# Editing a nanobody against an EthD family reductase

The target is an EthD family reductase from unclassified Halobacteriales, possibly one domain of it: MIKAVFHLDRKEGTDQSEFERYWQEDHAPIASEGVPGLLKYTISFPADVESAPFDGMAQLYFEDEAAAEEGLASEAMEEAVADVPNFADPDSVVDVVVEEHVQVDRT

The starting nanobody, numbered sequentially along its chain: QVQLQESGGGLVQPGGSLTLSCAASGYIFDSFVVGWFRQAPGKENEGVAAITGKGEKDTYADSVKGRFTISRDNAKDTVYLRMNSLKPEDTAIYYCASIVLDKPTLPFSYYWGQGTQVTVSS

The two are predicted to dock like this:
């Protein structure tokens, strides 16, 4: 399983609750509805934002590297990227593709 | 490498209008997200507007919605920001940036212009 991982900070002048609302309600649908090959999309917020190194994290799941390449290059992903400055600090974005190695799954 | 050059800044009275241009070279233009950003004295850089490579989608910061319009002309490799109903708080250096996936994968790369000054004052 291949994942695109993003973590970022909220836009200056917004509180954590508005950042979380906008991401889930206004931003996330861009990718969840339009990115080809997207198998799973999770958004995670720190349990304690004040002590965390970021304000939120996204994980986008793809079957393999080729699927991730197609999804990340898509027009829907361009639209999502264009929307980031509306709720997040673009200078805070850390983004990487990772290979997931599951150690246990009891879900 | 993407090379970007802003133009069209200047001094304007409150309520006035300006159109900024961002000319791109050195790459296939219609594969780039282009964003406008601004930095006022003593403040952090903030996003203003952005447009997708094919120009089918655009987005705006809440502070400029209804006043600013982003557009692109891919035949001229140029993105425009039309700014209407300008306010003193719009005074800033305005930058364009292209946001591209240079490789088949992450990270997204940002390529910045040099900036153009917009001053809104009586």
């Amino acid at each position: 399983m291949i994942k695109a991982v993003f973590h970022l900070d909220r836009k200056e002048g917004t509180d954590q609750s508005e950042f979380e609302r906008y991401w889930q309600e206004d931003h996330a649908p861009i990718a969840s509805e339009g990115v080809p090959g997207l198998l799973k999309y999770t958004i995670s917020f720190p349990a304690d934002v004040e002590s965390a190194p970021f304000d939120g994290m996204a994980q986008l799941y793809f079957e393999d590297e080729a699927a991730a390449e197609e999804g990340l290059a898509s027009e829907a992903m361009e639209e999502a990227v264009a929307d980031v400055p509306n709720f997040a600090d673009p200078d805070s974005v850390v983004d990487v593709v990772v290979e997931e190695h599951v150690q246990v799954d009891r879900t | 490498q993407v090379q970007l050059q802003e133009s069209g800044g200047g001094l304007v009275q409150p309520g006035g209008s300006l159109t900024l241009s961002c000319a791109a070279s050195g790459y296939i233009f219609d594969s780039f997200v282009v964003g406008w950003f601004r930095q006022a004295p003593g403040k952090e850089n903030e996003g203003v507007a952005a447009i997708t490579g094919k120009g089918e989608k655009d987005t705006y910061a809440d502070s400029v919605k209804g006043r600013f319009t982003i557009s692109r002309d891919n035949a001229k490799d140029t993105v425009y920001l039309r700014m209407n109903s300008l306010k003193p708080e719009d005074t800033a250096i305005y930058y364009c940036a292209s946001i591209v996936l240079d490789k088949p994968t992450l990270p997204f790369s940002y390529y910045w212009g040099q900036g153009t000054q917009v001053t809104v004052s009586s």

All structures and binding changes here are computed predictions, not measurements.

## Step 1: isoleucine 99 to glutamate

Changing isoleucine 99 to glutamate sharply decreases predicted affinity. In CDR3, Ile99 rests against the target's Val81, whereas the variant has no reliable pose. A charge is probably costly beside this nonpolar residue. The starting design remains the incumbent.

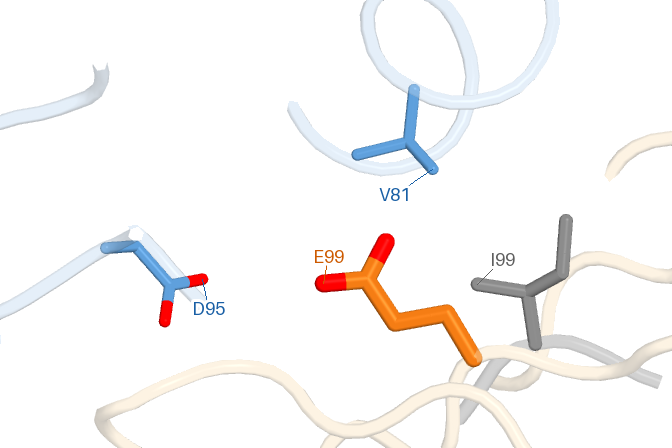
Isoleucine 99 to glutamate near target Val81 and Asp95, with the old side chain gray, the new one orange and target residues blue. Dashes in these pictures mark polar contacts in a single prediction; the discussion ignores those that don't recur across predictions.

## Step 2: serine 31 to glycine

Serine 31 to glycine is predicted to reduce affinity greatly. Ser31, in CDR1, only grazes the target's Glu78, yet the variant cannot be placed with confidence. So faint a contact does not explain the loss, though glycine may loosen the loop.

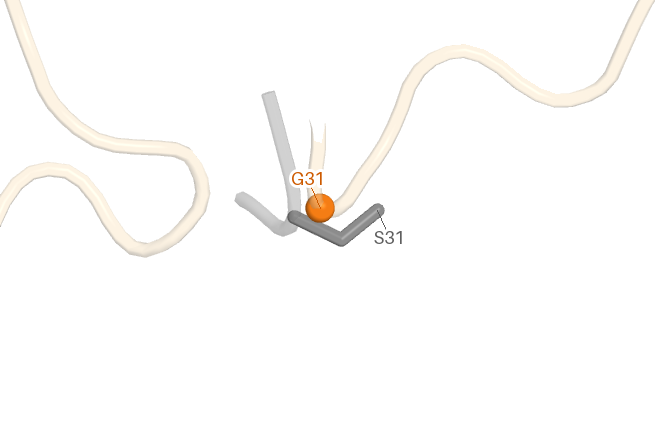
Serine 31 to glycine, with no target residue near enough to draw.

## Step 3: valine 33 to tryptophan

With valine 33 changed to tryptophan, the incumbent is expected to be much the better binder. Val33, in CDR1, sits against the target's helical Glu78 and Ala82. The variant finds no dependable pose, which suggests too little room for an indole ring.

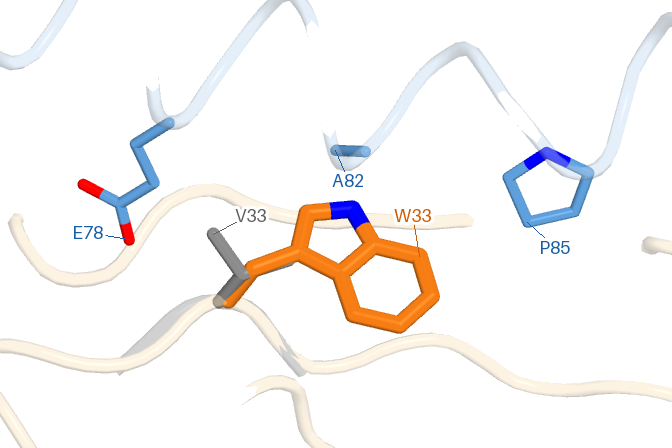
Valine 33 to tryptophan beside target Glu78, Ala82 and Pro85.

## Step 4: proline 107 to threonine

Once proline 107 becomes threonine, the binder is predicted to grip far more tightly. Both residues lie against Asp95 on a target strand, but the surrounding CDR3 contacts change. The binder's Pro104 leaves the target's Glu69, while its Lys103 and Leu106 move against that residue, the lysine forming a salt bridge. Removing proline's backbone constraint plausibly lets the loop settle better. This variant becomes the incumbent.

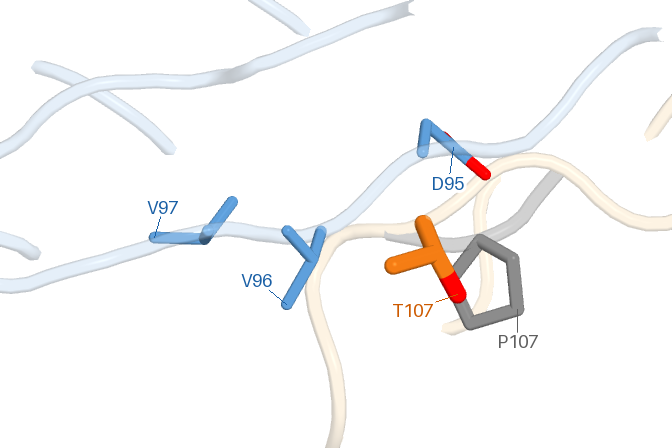
Proline 107 to threonine beside target Asp95, Val96 and Val97.

## Step 5: phenylalanine 108 to tyrosine

The phenylalanine 108 to tyrosine variant roughly maintains predicted affinity. Phe108, in CDR3, nestles among the target's Phe6, Leu72, Met77 and Val81, and its backbone hydrogen-bonds to Asp95. Tyrosine keeps all this and adds a hydrogen bond to the Leu72 backbone, while binder Lys54 pairs with target Glu75. The additions bring no clear advantage, so Phe108 stays.

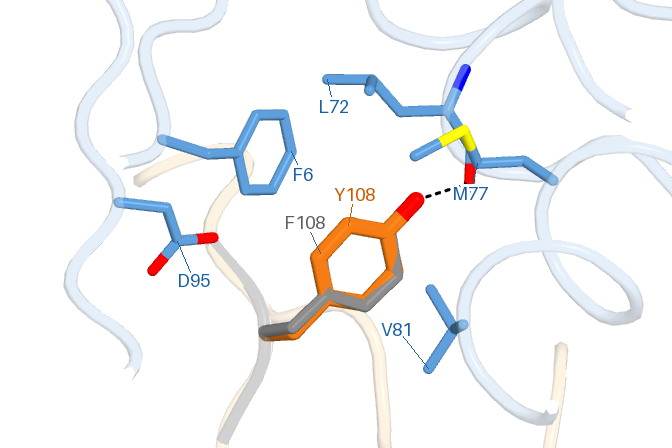
Phenylalanine 108 to tyrosine among target Phe6, Leu72, Met77, Val81 and Asp95.

## Step 6: phenylalanine 108 to valine

Compared with the incumbent, phenylalanine 108 to valine is predicted to cut affinity severely. Valine retains the target's Val81 and the backbone bond to Asp95 but loses Phe6, Leu72 and Met77, apparently too short to fill this hydrophobic pocket. The pose shifts: the binder's framework gains contacts with target Lys11 and Asn86, but binder Val33 and Phe37 leave target Ala82 and Pro90, respectively.

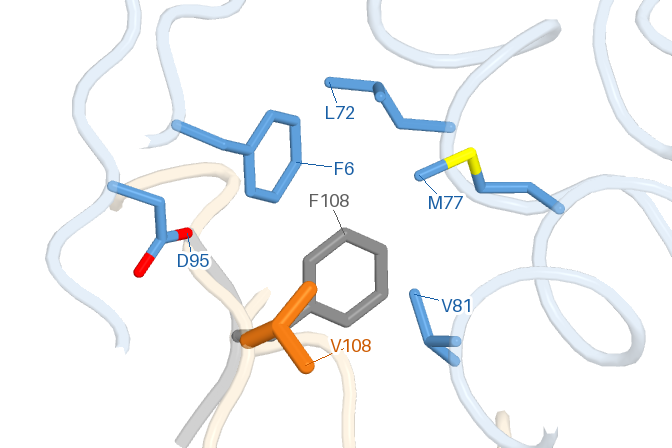
Phenylalanine 108 to valine among target Phe6, Leu72, Met77, Val81 and Asp95.

## Step 7: threonine 52 to serine

If threonine 52 changes to serine, the variant is expected to match the incumbent. This CDR2 position trades packing on the target's Glu78 and Glu79 for a hydrogen bond to Glu75. Elsewhere, binder Glu44 gains a salt bridge to target Lys11 and loses its backbone bond to Glu12, and binder Phe37 leaves target Pro90. The exchanges seem to balance, and Thr52 stays.

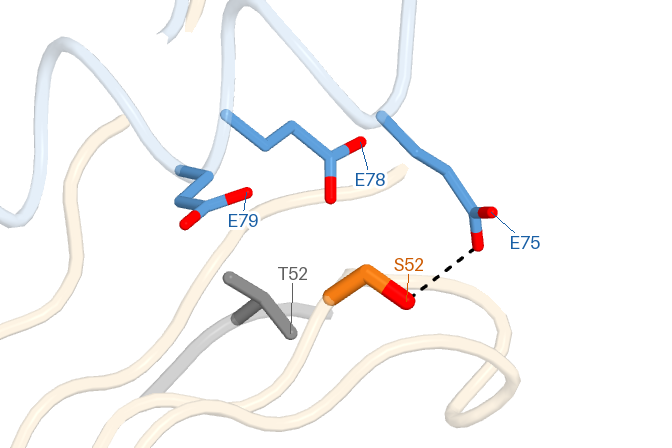
Threonine 52 to serine near target Glu75, Glu78 and Glu79.

## Step 8: phenylalanine 108 to alanine

With phenylalanine 108 changed to alanine, the modelled grip is far looser, and no trustworthy pose emerges. A methyl group presumably cannot replace a ring that spans the target's Phe6, Leu72, Met77 and Val81.

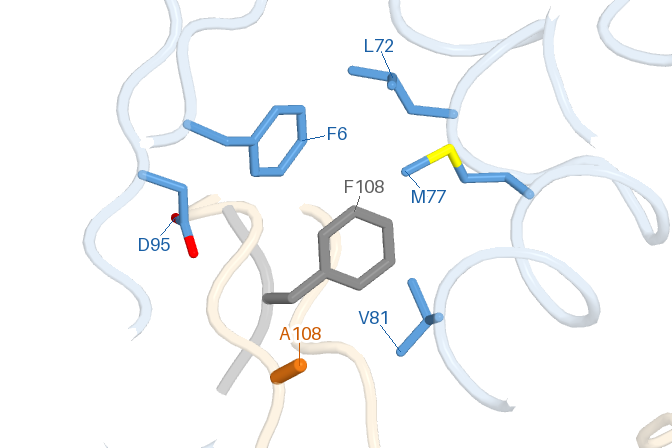
Phenylalanine 108 to alanine among target Phe6, Leu72, Met77, Val81 and Asp95.

## Step 9: alanine 50 to arginine

The alanine 50 to arginine variant's computed affinity is essentially unchanged. This CDR2 position keeps its contact with the target's Ala82 and gains salt bridges to Glu79 and Asp83, while the framework contacts rearrange as in step 7. Arginine suits this acidic helix, but the cost of shedding water from charged groups may offset the pairing. Ala50 stays.

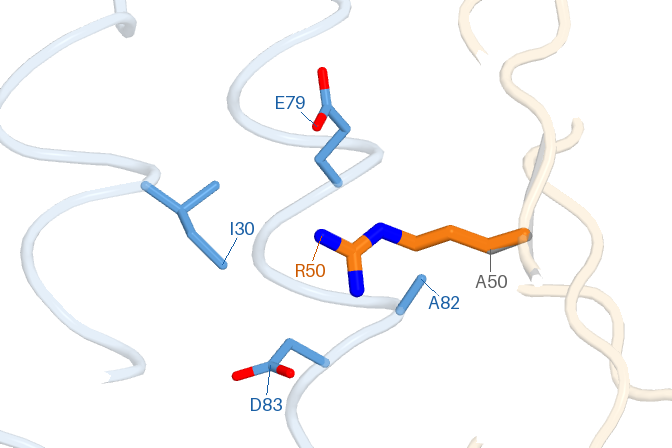
Alanine 50 to arginine near target Ile30, Glu79, Ala82 and Asp83, with the old binder laid onto the new pose.

## Step 10: leucine 101 to tyrosine

Leucine 101 to tyrosine is predicted to reduce affinity substantially. Both side chains reach from CDR3 to the target's Leu72 and Ala73, and binder Leu106 even gains a contact with target Glu65. The contacts leave the drop unexplained, though the larger ring may fit this helical surface poorly.

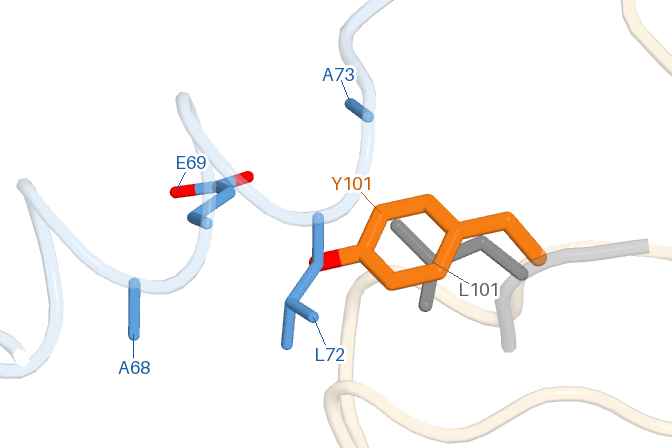
Leucine 101 to tyrosine beside target Ala68, Glu69, Leu72 and Ala73.

## Step 11: phenylalanine 108 to tryptophan

If phenylalanine 108 becomes tryptophan, predicted binding is on a par with the incumbent's. The indole keeps the target's Phe6, Met77 and Val81 and exchanges Leu72 for Glu78, with the backbone bond to Asp95 intact. The pocket appears to accept a larger ring without rewarding it, so Phe108 stays.

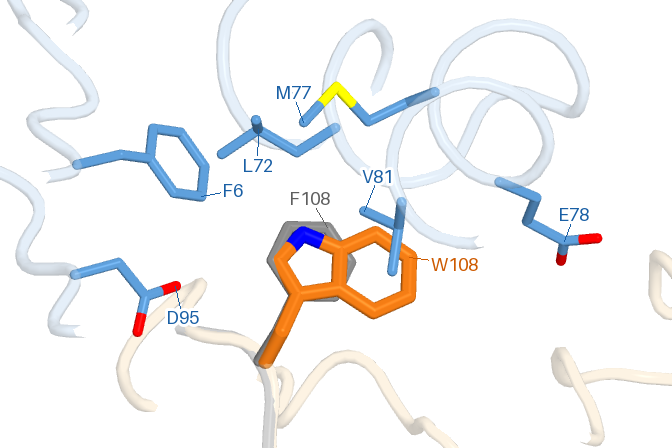
Phenylalanine 108 to tryptophan among target Phe6, Leu72, Met77, Glu78, Val81 and Asp95.

## Step 12: glutamate 56 to serine

Once glutamate 56 becomes serine, the binder is expected to hold on about as tightly as before. Glu56, in CDR2, lies near the like-charged Glu75 of the target, while serine makes no lasting contact. The repulsion removed is probably weak, perhaps screened by water. Glu56 stays.

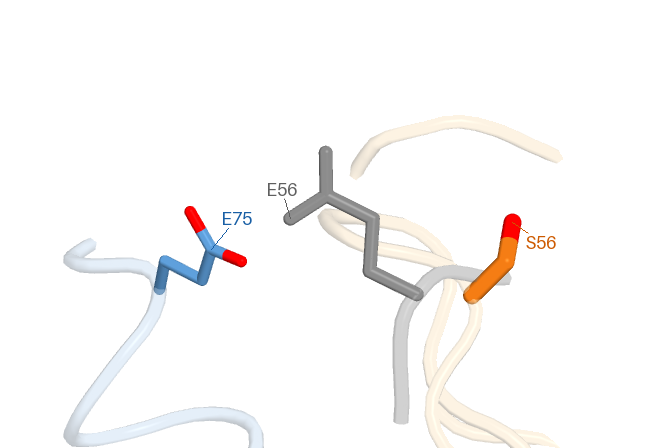
Glutamate 56 to serine near target Glu75.

## Step 13: phenylalanine 108 to isoleucine

The phenylalanine 108 to isoleucine variant's predicted affinity falls steeply. Like valine, isoleucine keeps only the target's Val81 and the backbone bond to Asp95, and the same contacts change elsewhere. Hydrophobicity alone seems insufficient without the reach and flat shape of a ring.

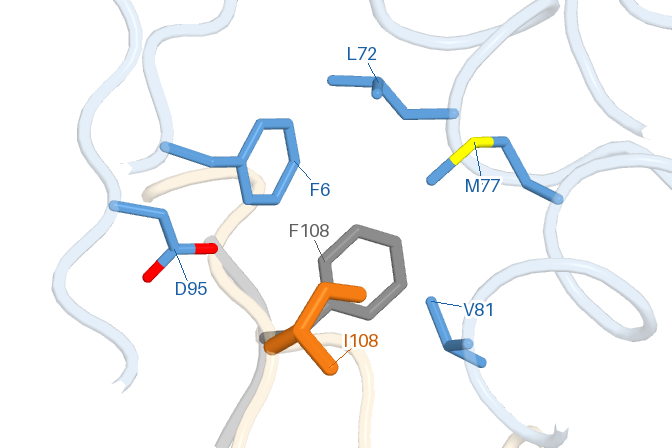
Phenylalanine 108 to isoleucine among target Phe6, Leu72, Met77, Val81 and Asp95.

## Step 14: isoleucine 99 to leucine

Isoleucine 99 to leucine is predicted to weaken binding greatly. Leucine still touches the target's Val81, and only the distant packing of binder Glu44 on target Glu12 disappears, which hardly explains the loss. Since glutamate also fares badly here, the position may depend on isoleucine's particular branched shape.

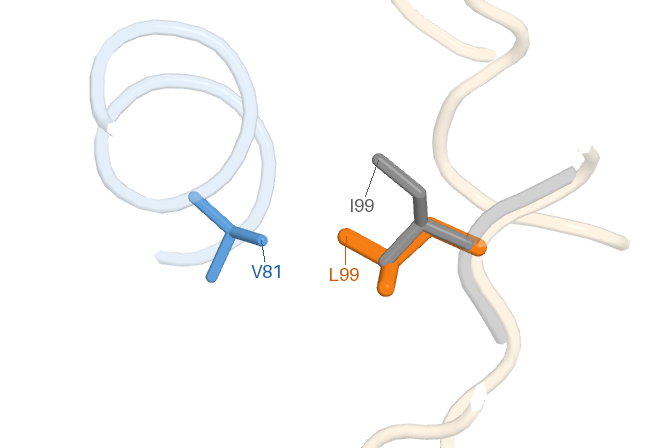
Isoleucine 99 to leucine beside target Val81.

## Step 15: phenylalanine 108 to serine

With phenylalanine 108 changed to serine, the incumbent is by far the better binder in the model. The backbone bond to the target's Asp95 survives, but all packing in the pocket vanishes. Binder Thr52 gains a hydrogen bond to target Glu75, and binder Phe37 leaves target Pro90. Polar bonds apparently cannot compensate for the missing ring.

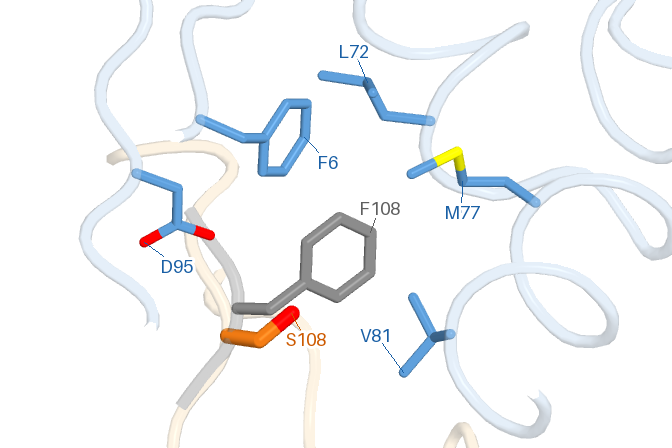
Phenylalanine 108 to serine among target Phe6, Leu72, Met77, Val81 and Asp95.

## Step 16: lysine 57 to tyrosine

Once lysine 57 becomes tyrosine, the binder is predicted to grip more tightly. Lys57, in CDR2, leans on the target's Glu79 without forming a salt bridge. Tyrosine keeps that contact and extends to Ala82, so broader coverage of the helix likely outweighs the lost charge. This variant, which also carries Thr107, becomes the incumbent.

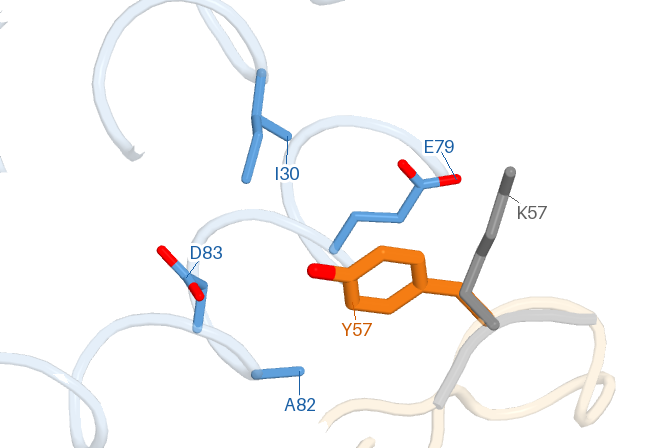
Lysine 57 to tyrosine near target Ile30, Glu79, Ala82 and Asp83.

## Step 17: lysine 54 to arginine

The lysine 54 to arginine variant keeps about the same predicted affinity. In CDR2, Lys54 only brushes the target's Glu75, whereas arginine lies against it and forms a salt bridge. The pair may be too exposed to add much, and Lys54 stays.

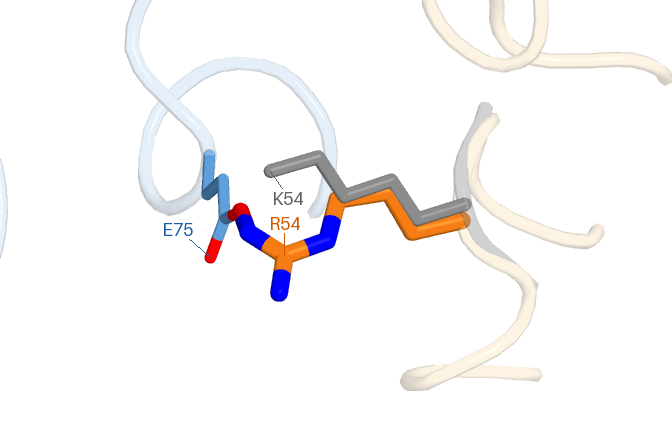
Lysine 54 to arginine near target Glu75.

## What the predictions favor

The best design carries proline 107 to threonine and lysine 57 to tyrosine. It has a confidently modelled interface and is predicted to bind far better than the start.

Its sequence is: QVQLQESGGGLVQPGGSLTLSCAASGYIFDSFVVGWFRQAPGKENEGVAAITGKGEYDTYADSVKGRFTISRDNAKDTVYLRMNSLKPEDTAIYYCASIVLDKPTLTFSYYWGQGTQVTVSS

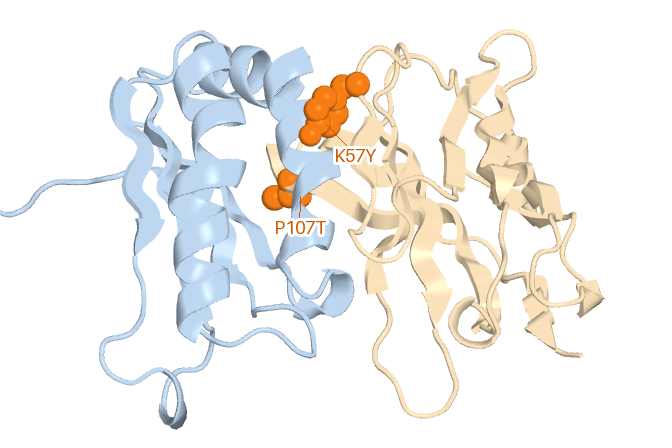
The final complex, with the target pale blue, the binder pale orange and the side chains that differ from the start as orange spheres.

The predictions favor an aromatic residue at binder position 108, filling the target's pocket of Phe6, Leu72, Met77 and Val81. Phenylalanine, tyrosine and tryptophan serve about equally, while smaller or aliphatic replacements fare much worse. Nearby, threonine is preferred to proline at 107, in a loop that sets Lys103 and Leu106 against target Glu69. Ile99 on target Val81 and Leu101 on target Leu72 and Ala73 are best kept, as even a conservative swap at 99 is costly.

Along the target's helix around Glu79 and Ala82, the model favors tyrosine at binder position 57 and compact valine at 33. Tryptophan at 33 and glycine at 31 are best avoided. Although this surface is acidic, adding salt bridges from binder positions 50 or 54, or removing the negative charge at 56, brings no clear predicted gain. Well-fitted packing and loop shape appear to matter more than extra charge pairing.